# Side-chain swaps in an antibody Fv against a clostridial cysteine-rich VLP domain protein

The surface this antibody Fv covers is built around a helix and the loop that follows it, with neighbouring helices along one edge. Acidic side chains lie across it, interspersed with exposed hydrophobic ones. It belongs to a cysteine-rich VLP domain-containing protein from Clostridium.

Target sequence: MENRFCKKCLMNEVMGQAEYKHMQDYISNIDSFIKTEEKDYKERLGICMDCDNLINGMCKLCGCYVEMRAAVKKNYCPNIERKWDKIS

Starting Fv: VH: QVQLQQSGPRLVRPSQTLSLTCAISGDSITNTNAQWSWIRQSPSRGLEWLGRTFYLSSWKNYYAVSVKSRITVNPDTSRNQFTLQLNSVTPEDTALYYCARKENGGTPGTRKHYWGQGTLVTVSS VL: QSALTQPASVSGSPGQSITISCTGTSSDVGRGDFVSWYQQHPDKAPKVLLYDVSTRPSGVSSRFSGSKSGNTASLTISGLQAEDQADYHCSSTAPGETTVFGGGTKLTVL

A model of the two together, with the target as the first chain:
Amino acid sequence: MENRFCKKCLMNEVMGQAEYKHMQDYISNIDSFIKTEEKDYKERLGICMDCDNLINGMCKLCGCYVEMRAAVKKNYCPNIERKWDKIS
Amino acid sequence: QVQLQQSGPRLVRPSQTLSLTCAISGDSITNTNAQWSWIRQSPSRGLEWLGRTFYLSSWKNYYAVSVKSRITVNPDTSRNQFTLQLNSVTPEDTALYYCARKENGGTPGTRKHYWGQGTLVTVSS
Amino acid sequence: QSALTQPASVSGSPGQSITISCTGTSSDVGRGDFVSWYQQHPDKAPKVLLYDVSTRPSGVSSRFSGSKSGNTASLTISGLQAEDQADYHCSSTAPGETTVFGGGTKLTVL
């Protein structure tokens, strides 16, 4: 299974308020089998909010919005320290 | 320069709702690089973090276990402020309440932290 | 009641070094490097001295240093000065990405 960073990285470079506005729609439609459960999602986001690499909602190490990356179980923190890891 | 100005009543009756406001100048409450918190301090409990809110593409909230059933932190983007609501207060909620802004990201050591002036709230009949 | 344990008071003489401990569990202090220290003078809001265990914000003296081993974090103040007399608090991230504080330590400079 391919390792995905976020929907933004797979879309084009048109990242404005309209695309950001729709992010919650993308997250709500993620297949329940791959979607991170609410408890783990909040934990991942909380860790990201305290990270030096978070800029404007985006992790500068991978260029992904943390809301998207955290929403998929198999994703992991791109930091060498792996501040949070994949969930099987 | 960011400033946090607190307001709200200093006396609240038991069983009522404590409501405090923190007005922000010099920054936007929707700044995705900031977190907005409430902390209180009392002789019996010391410093106690109550909760925080922050905005990414939606509002996120995190609350202390001890108050989770009674607390709400409400952002108000039109007035650039956030409120604390604590329901069903008792005298044990008497404390000096602070709002605070925490900055995320950036070069280590460059984060700026701002605290409001503090509001002493007494819960008594 | 505080989630993190600090000594209630510590004292030292000018020029000496003192250390204040902050002990938690593997779920908070021991979980990661998200420990902060605050200095609070009477009638003032707390001021951040250190965050992420040992990082000093701009304007904080290098006399303040921090470390962590297992479930215990430590604040060391070297070259103790009269103005260091204050209350000192520690905090850590905790489960559910919450924050918990220690009970506070009153430092007296004799």

All structures here are computed rather than measured, as is every verdict on whether a swap strengthens, weakens or preserves binding. Each mutant is compared with the parent sequence, meaning the best design up to that point. Numbering runs sequentially along each chain and follows no antibody convention.

## Heavy Leu56 to Phe

Heavy Leu56, in CDR-H2, rests against target Met49 and Glu67 while its backbone hydrogen-bonds to target Tyr20. With Phe here, predicted affinity is far lower. No reliable bound arrangement emerges, perhaps because the ring is too bulky for the space leucine fills.

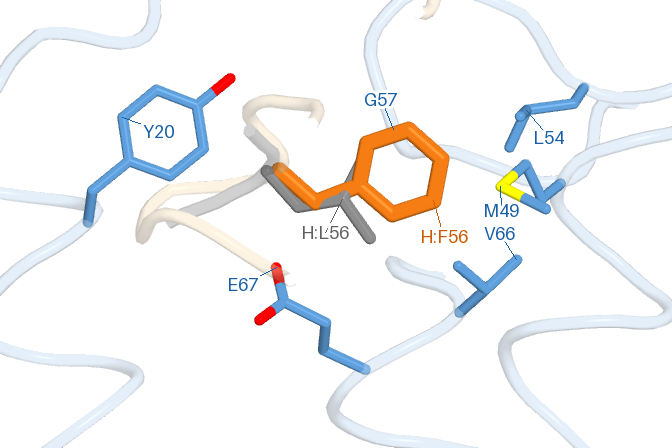
Heavy Leu56 to Phe near target Tyr20, Met49 and Glu67, with the old side chain gray, the new one orange and target residues blue. These views use one predicted model apiece and draw its polar contacts as dashes; the description keeps to bonds found in a majority of the models.

## Heavy Ser57 to Ile

Next along the loop, heavy Ser57 touches target Tyr20 and Met23. Its hydroxyl hydrogen-bonds to target Gln24 and Glu67, and its backbone to target Tyr20 and Glu67. Ile is expected to hurt badly. The complex cannot be modelled with confidence, plausibly because a branched hydrocarbon crowds the site and cannot replace the hydroxyl's bonds.

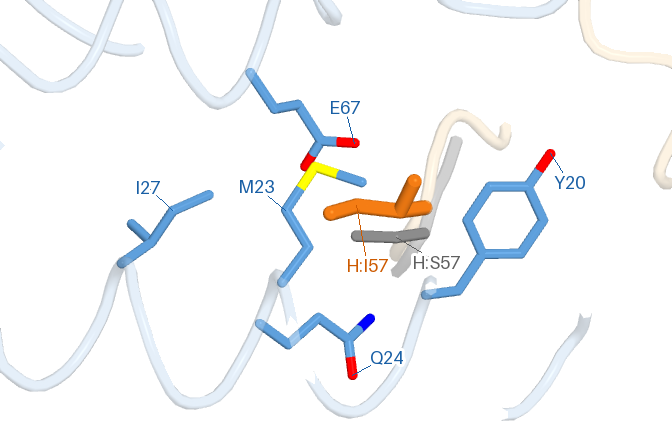
Heavy Ser57 to Ile among target Tyr20, Met23, Gln24 and Glu67.

## Heavy Arg111 to Leu

In CDR-H3, heavy Arg111 forms a salt bridge with target Asp52. The Leu mutant has much lower predicted affinity. Its placement is uncertain, but leucine probably gives up the charge pair without offering a shape that compensates.

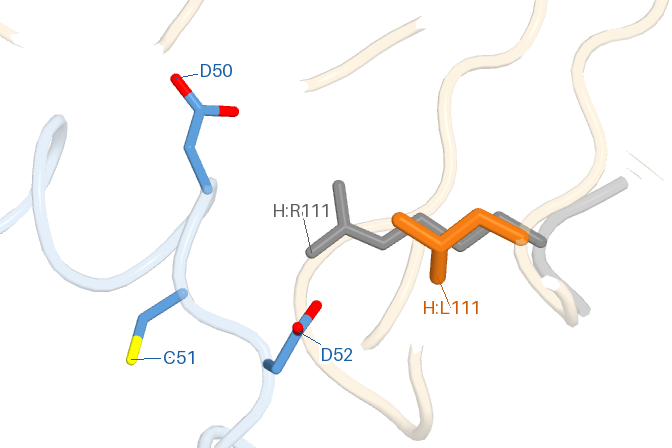
Heavy Arg111 to Leu, overlaid on the parent's pose beside target Asp50, Cys51 and Asp52.

## Heavy Asn33 to Gln

Heavy Asn33, in CDR-H1, hydrogen-bonds to the side chain and backbone of target Asn56. Lengthening it to Gln leaves predicted affinity about level, and the parent sequence stays. The amide now bonds to the backbone of target Leu54 and Asn56, apparently an even trade.

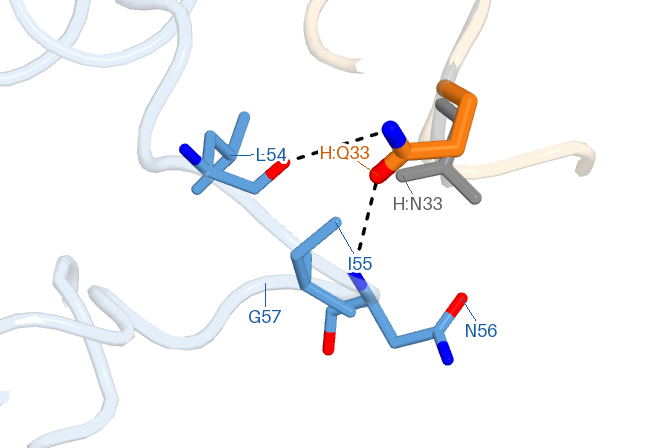
Heavy Asn33 to Gln along the target loop from Leu54 to Gly57.

## Heavy Arg111 to Ile

This mutant puts Ile in place of heavy Arg111, the partner of target Asp52. The swap is expected to hurt severely and yields no dependable pose. Like leucine, isoleucine presumably packs too poorly here to pay for the lost salt bridge.

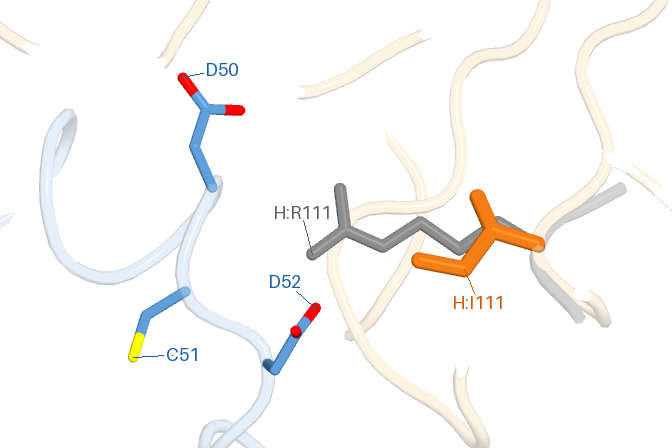
Heavy Arg111 to Ile, superposed on the parent's pose near target Asp50, Cys51 and Asp52.

## Heavy Gln35 to His

Heavy Gln35 of CDR-H1 lies against target Met49, hydrogen-bonding to its backbone and to target Asp50. Predicted affinity is far lower with His. The new contacts are unresolved, though a shorter, stiffer side chain may be unable to reach the same partners.

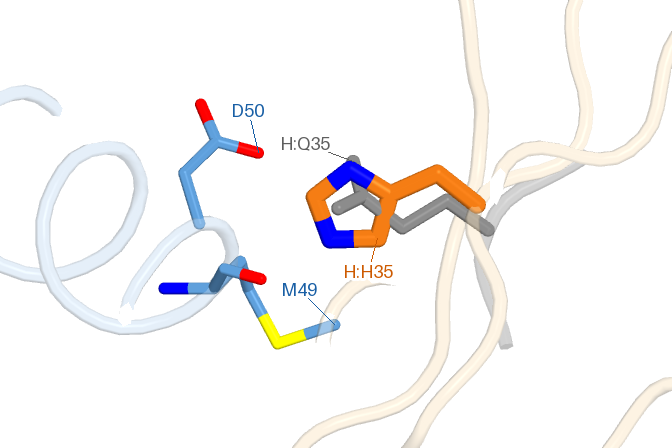
Heavy Gln35 to His, set onto the parent's pose with target Met49 and Asp50.

## Heavy Ser57 to Leu

Here Leu replaces heavy Ser57, whose hydroxyl bonds to target Gln24 and Glu67. It is expected to hurt greatly, and no convincing complex results. Branching farther from the backbone than in Ile makes no difference to the verdict, suggesting that size or lost polarity is the trouble.

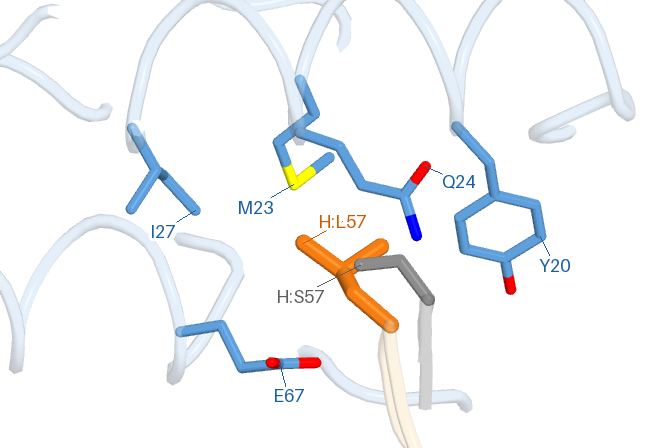
Heavy Ser57 to Leu beside target Tyr20, Met23, Gln24 and Glu67.

## Heavy Ser58 to Lys and heavy Gly106 to Met

Heavy Ser58 in CDR-H2 contacts target Gln24, while heavy Gly106 in CDR-H3 only grazes target Asp52 and Ile55. Changing them to Lys and Met gives much lower predicted affinity and an ill-defined pose. Lysine might crowd its neighbours, or CDR-H3 might need glycine's flexibility, but the effects cannot be separated.

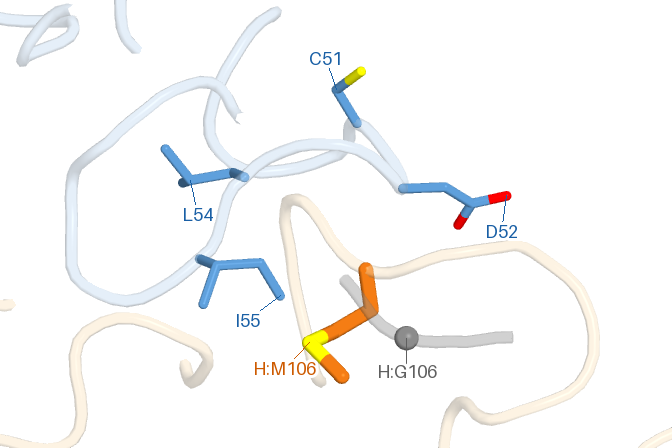
Heavy Gly106 to Met, overlaid on the parent's pose near target Asp52, Leu54 and Ile55.

## Heavy Phe54 to Met

The ring of heavy Phe54, in CDR-H2, sits on target Met49. Met in its place is expected to hurt badly. There is no trustworthy model of its contacts, but a flexible chain likely makes a poorer platform than a flat ring.

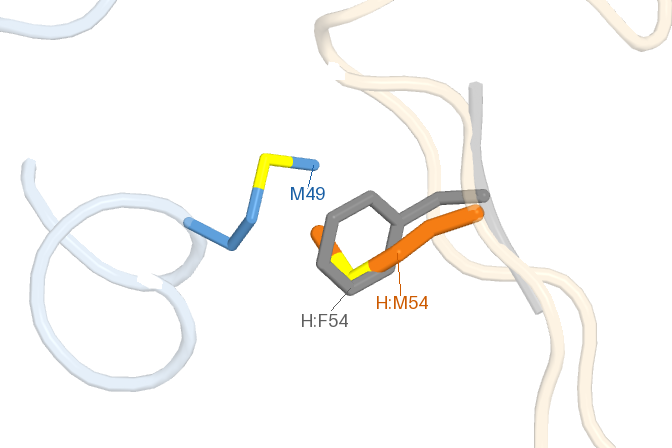
Heavy Phe54 to Met, placed in the parent's pose next to target Met49.

## Heavy Ser57 to Tyr

Heavy Ser57, tucked among target Tyr20, Met23, Gln24 and Glu67, now becomes Tyr. Predicted affinity is far lower, with no settled binding mode. Tyrosine keeps a hydroxyl but carries it much farther out, so this site seems to need a small residue, probably a polar one.

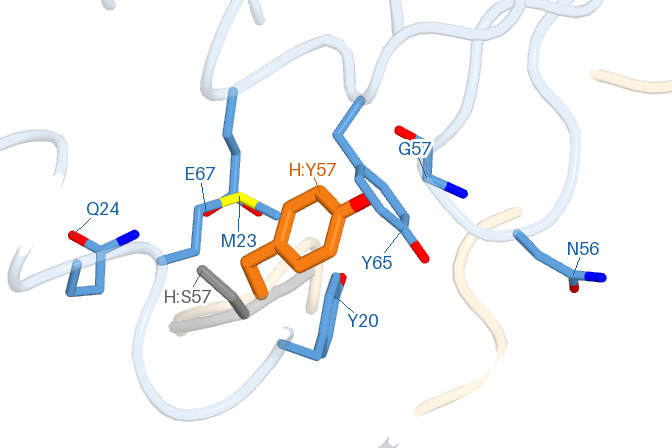
Heavy Ser57 to Tyr, superposed on the parent's pose among target Tyr20, Met23, Gln24 and Glu67.

## Heavy Lys60 to Phe

Heavy Lys60, in CDR-H2, lies along target Leu45 and Glu67 and forms a salt bridge with the latter. Phe is expected to help, and it enters the parent sequence. The ring keeps both packing partners and adds target Tyr41, although heavy Ser57 loses touch with target Met23. Covering this hydrophobic patch is probably worth more than a surface salt bridge, which must compete with water.

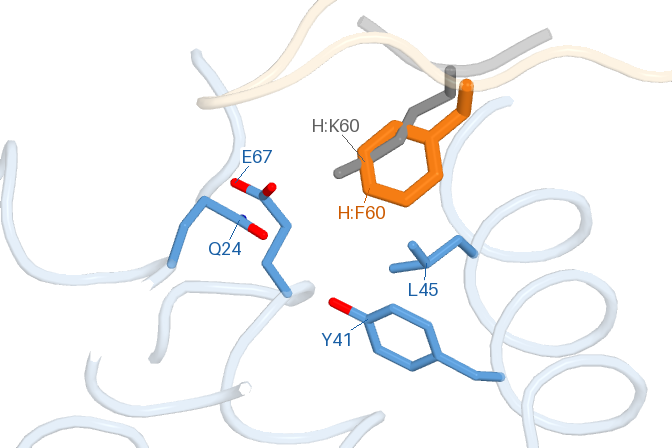
Heavy Lys60 to Phe with target Tyr41, Leu45 and Glu67.

## Heavy Arg111 to Phe

In the updated parent sequence, heavy Arg111 pairs with target Asp52 and hydrogen-bonds to the backbone of target Asp50. Predicted affinity is higher with Phe, and the swap is carried forward.

The ring lies across target Asp50, Cys51 and Asp52. Elsewhere, heavy Arg52 gains a salt bridge to target Asp50, heavy Phe54 reaches target Leu45, and the backbone of heavy Gly106 bonds to target Lys60. Heavy Phe60 lets go of target Glu67, and heavy Asn104 of target Met49. Given the Leu and Ile results, hydrophobicity alone is an unlikely explanation; the broad aromatic face seems to suit this stretch.

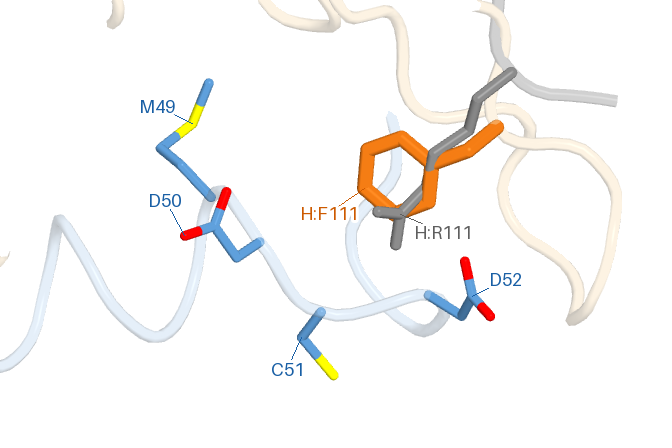
Heavy Arg111 to Phe beside target Asp50, Cys51 and Asp52.

## Heavy Trp36 to Tyr and light Glu97 to Ala

Heavy Trp36 in CDR-H1 has no persistent contact with the target. Light Glu97 in CDR-L3 touches target Glu43, Gly46 and Ile47, holding its negative charge near target Glu43 and Asp50. Together, Tyr and Ala are expected to help, and both join the parent sequence.

Heavy Tyr36 also makes no lasting contact, while light Ala97 still touches target Glu43 and Gly46. The backbone of light Gly96 gains a hydrogen bond to target Glu43, and heavy Arg52 settles against target Gly46 and bonds to its backbone. Relief of charge repulsion is a plausible reason, but neither swap is tested alone.

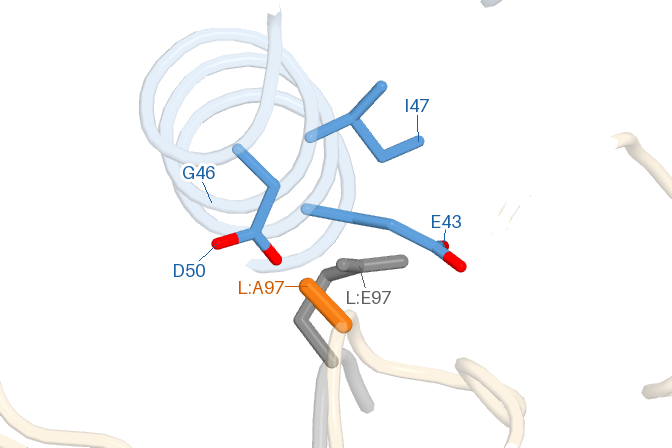
Light Glu97 to Ala facing target Glu43, Gly46, Ile47 and Asp50.

## Heavy Thr107 to Asp and light Arg31 to Phe

Heavy Thr107 in CDR-H3 bonds backbone to backbone with target Asp52, and light Arg31 in CDR-L1 forms a salt bridge with target Glu43. With Asp and Phe installed, predicted affinity is far lower and the pose becomes unreliable. The pair adds an acid near one target carboxylate and removes the partner of another, so either swap could be responsible.

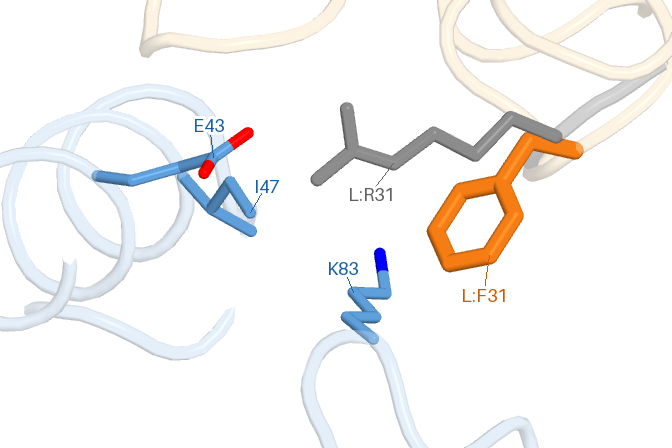
Light Arg31 to Phe, overlaid on the parent's pose near target Glu43, Ile47 and Lys83.

## Heavy Asn104 to Arg

Heavy Asn104, in CDR-H3, now hydrogen-bonds to the backbone of target Cys51 and Leu54. Arg is expected to be roughly neutral and is not kept. It forms a salt bridge with target Asp52, lies against target Asp50 and Cys51, and bonds to that Asp50's backbone, while heavy Thr32 engages target Asn56. Losses seem to cancel these gains: heavy Gly106, Pro108 and Phe111 part from target Lys60, Asp52 and Asp50, respectively.

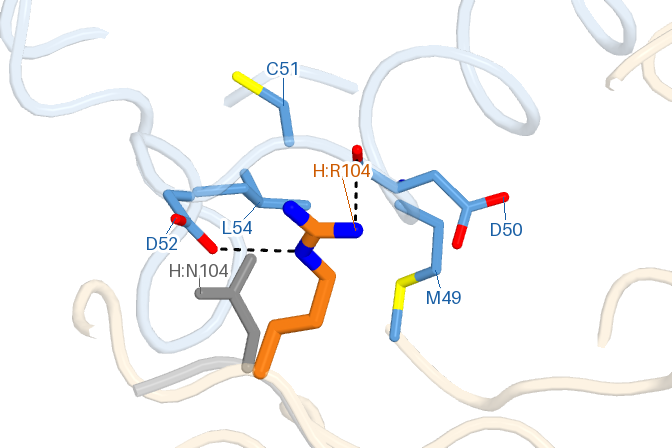
Heavy Asn104 to Arg with target Asp50, Cys51, Asp52 and Leu54.

## Heavy Thr32 to Arg

Heavy Thr32 of CDR-H1 only brushes target Tyr20, Met49, Asn56 and Gly57. Predicted affinity is essentially unchanged with Arg, so the parent sequence stands. The longer chain rests on target Tyr20 and Asn56, and heavy Asn104 gains a bond to the backbone of target Asp52. This may be offset as heavy Gly106 releases target Lys60 and light Tyr51 releases target Asp52.

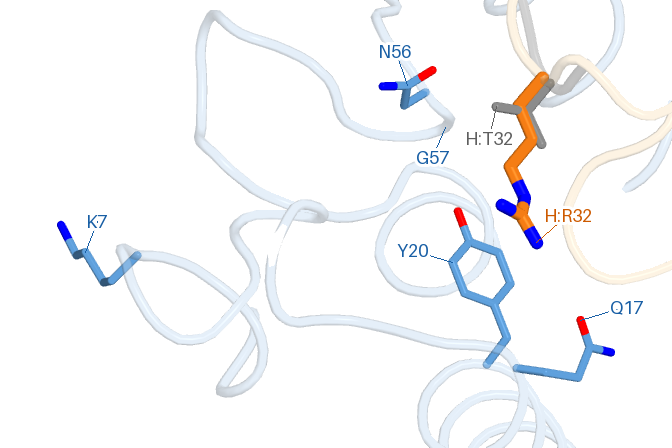
Heavy Thr32 to Arg near target Tyr20, Asn56 and Gly57.

## Heavy Asn33 to Trp

Trp takes the place of heavy Asn33, the hydrogen-bonding partner of target Asn56. The swap is expected to hurt and is dropped. The indole leans on that residue without bonding to it; light Tyr51 loses target Asp52, while heavy Leu56 picks up target Leu45. Since Gln is tolerated, an amide that bonds to this loop probably matters more than bulk.

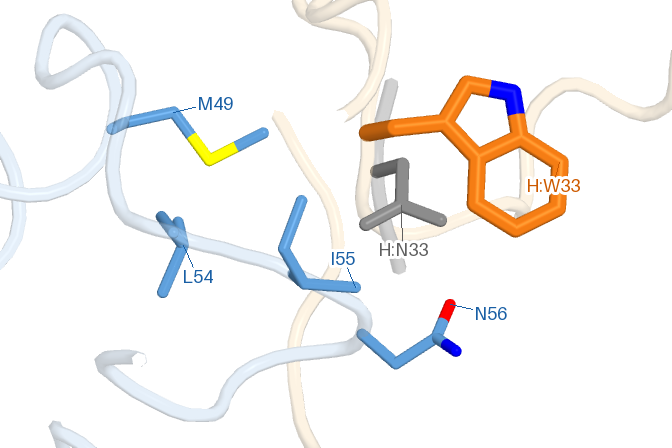
Heavy Asn33 to Trp beside target Leu54, Ile55 and Asn56.

## The final Fv and what this surface asks for

The best design combines heavy Trp36 to Tyr, heavy Lys60 to Phe, heavy Arg111 to Phe and light Glu97 to Ala. Its predicted affinity is far higher than that of the starting Fv, and its interface is modelled with confidence.

Final Fv: VH: QVQLQQSGPRLVRPSQTLSLTCAISGDSITNTNAQYSWIRQSPSRGLEWLGRTFYLSSWFNYYAVSVKSRITVNPDTSRNQFTLQLNSVTPEDTALYYCARKENGGTPGTFKHYWGQGTLVTVSS VL: QSALTQPASVSGSPGQSITISCTGTSSDVGRGDFVSWYQQHPDKAPKVLLYDVSTRPSGVSSRFSGSKSGNTASLTISGLQAEDQADYHCSSTAPGATTVFGGGTKLTVL

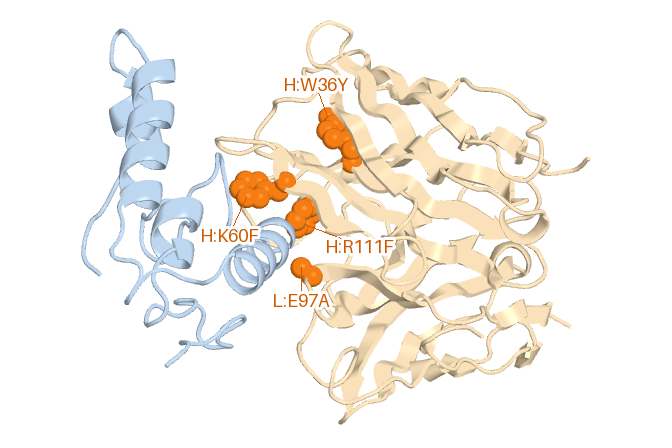
The whole final complex, with the target pale blue, the Fv pale orange and side chains that differ from the start as orange spheres.

The predictions favor aromatic rings at heavy 54 over target Met49, at heavy 60 against target Tyr41 and Leu45, and at heavy 111 across target Asp50 to Asp52. Around these they prefer closely fitted side chains: Leu at heavy 56, a small polar Ser at heavy 57, and amides at heavy 33 and 35 that bond to the target backbone. In the best model, heavy Arg52 and Lys102 pair with target Asp50, and light Arg31 with target Glu43. A small neutral residue at light 97 also appears suitable, though that evidence comes from a double mutant.

The predictions argue against extra bulk at heavy 33, 56 and 57, His at heavy 35, Met at heavy 54, and branched aliphatic residues at heavy 111. More tentatively, they disfavor negative charge near target Glu43, Asp50 and Asp52.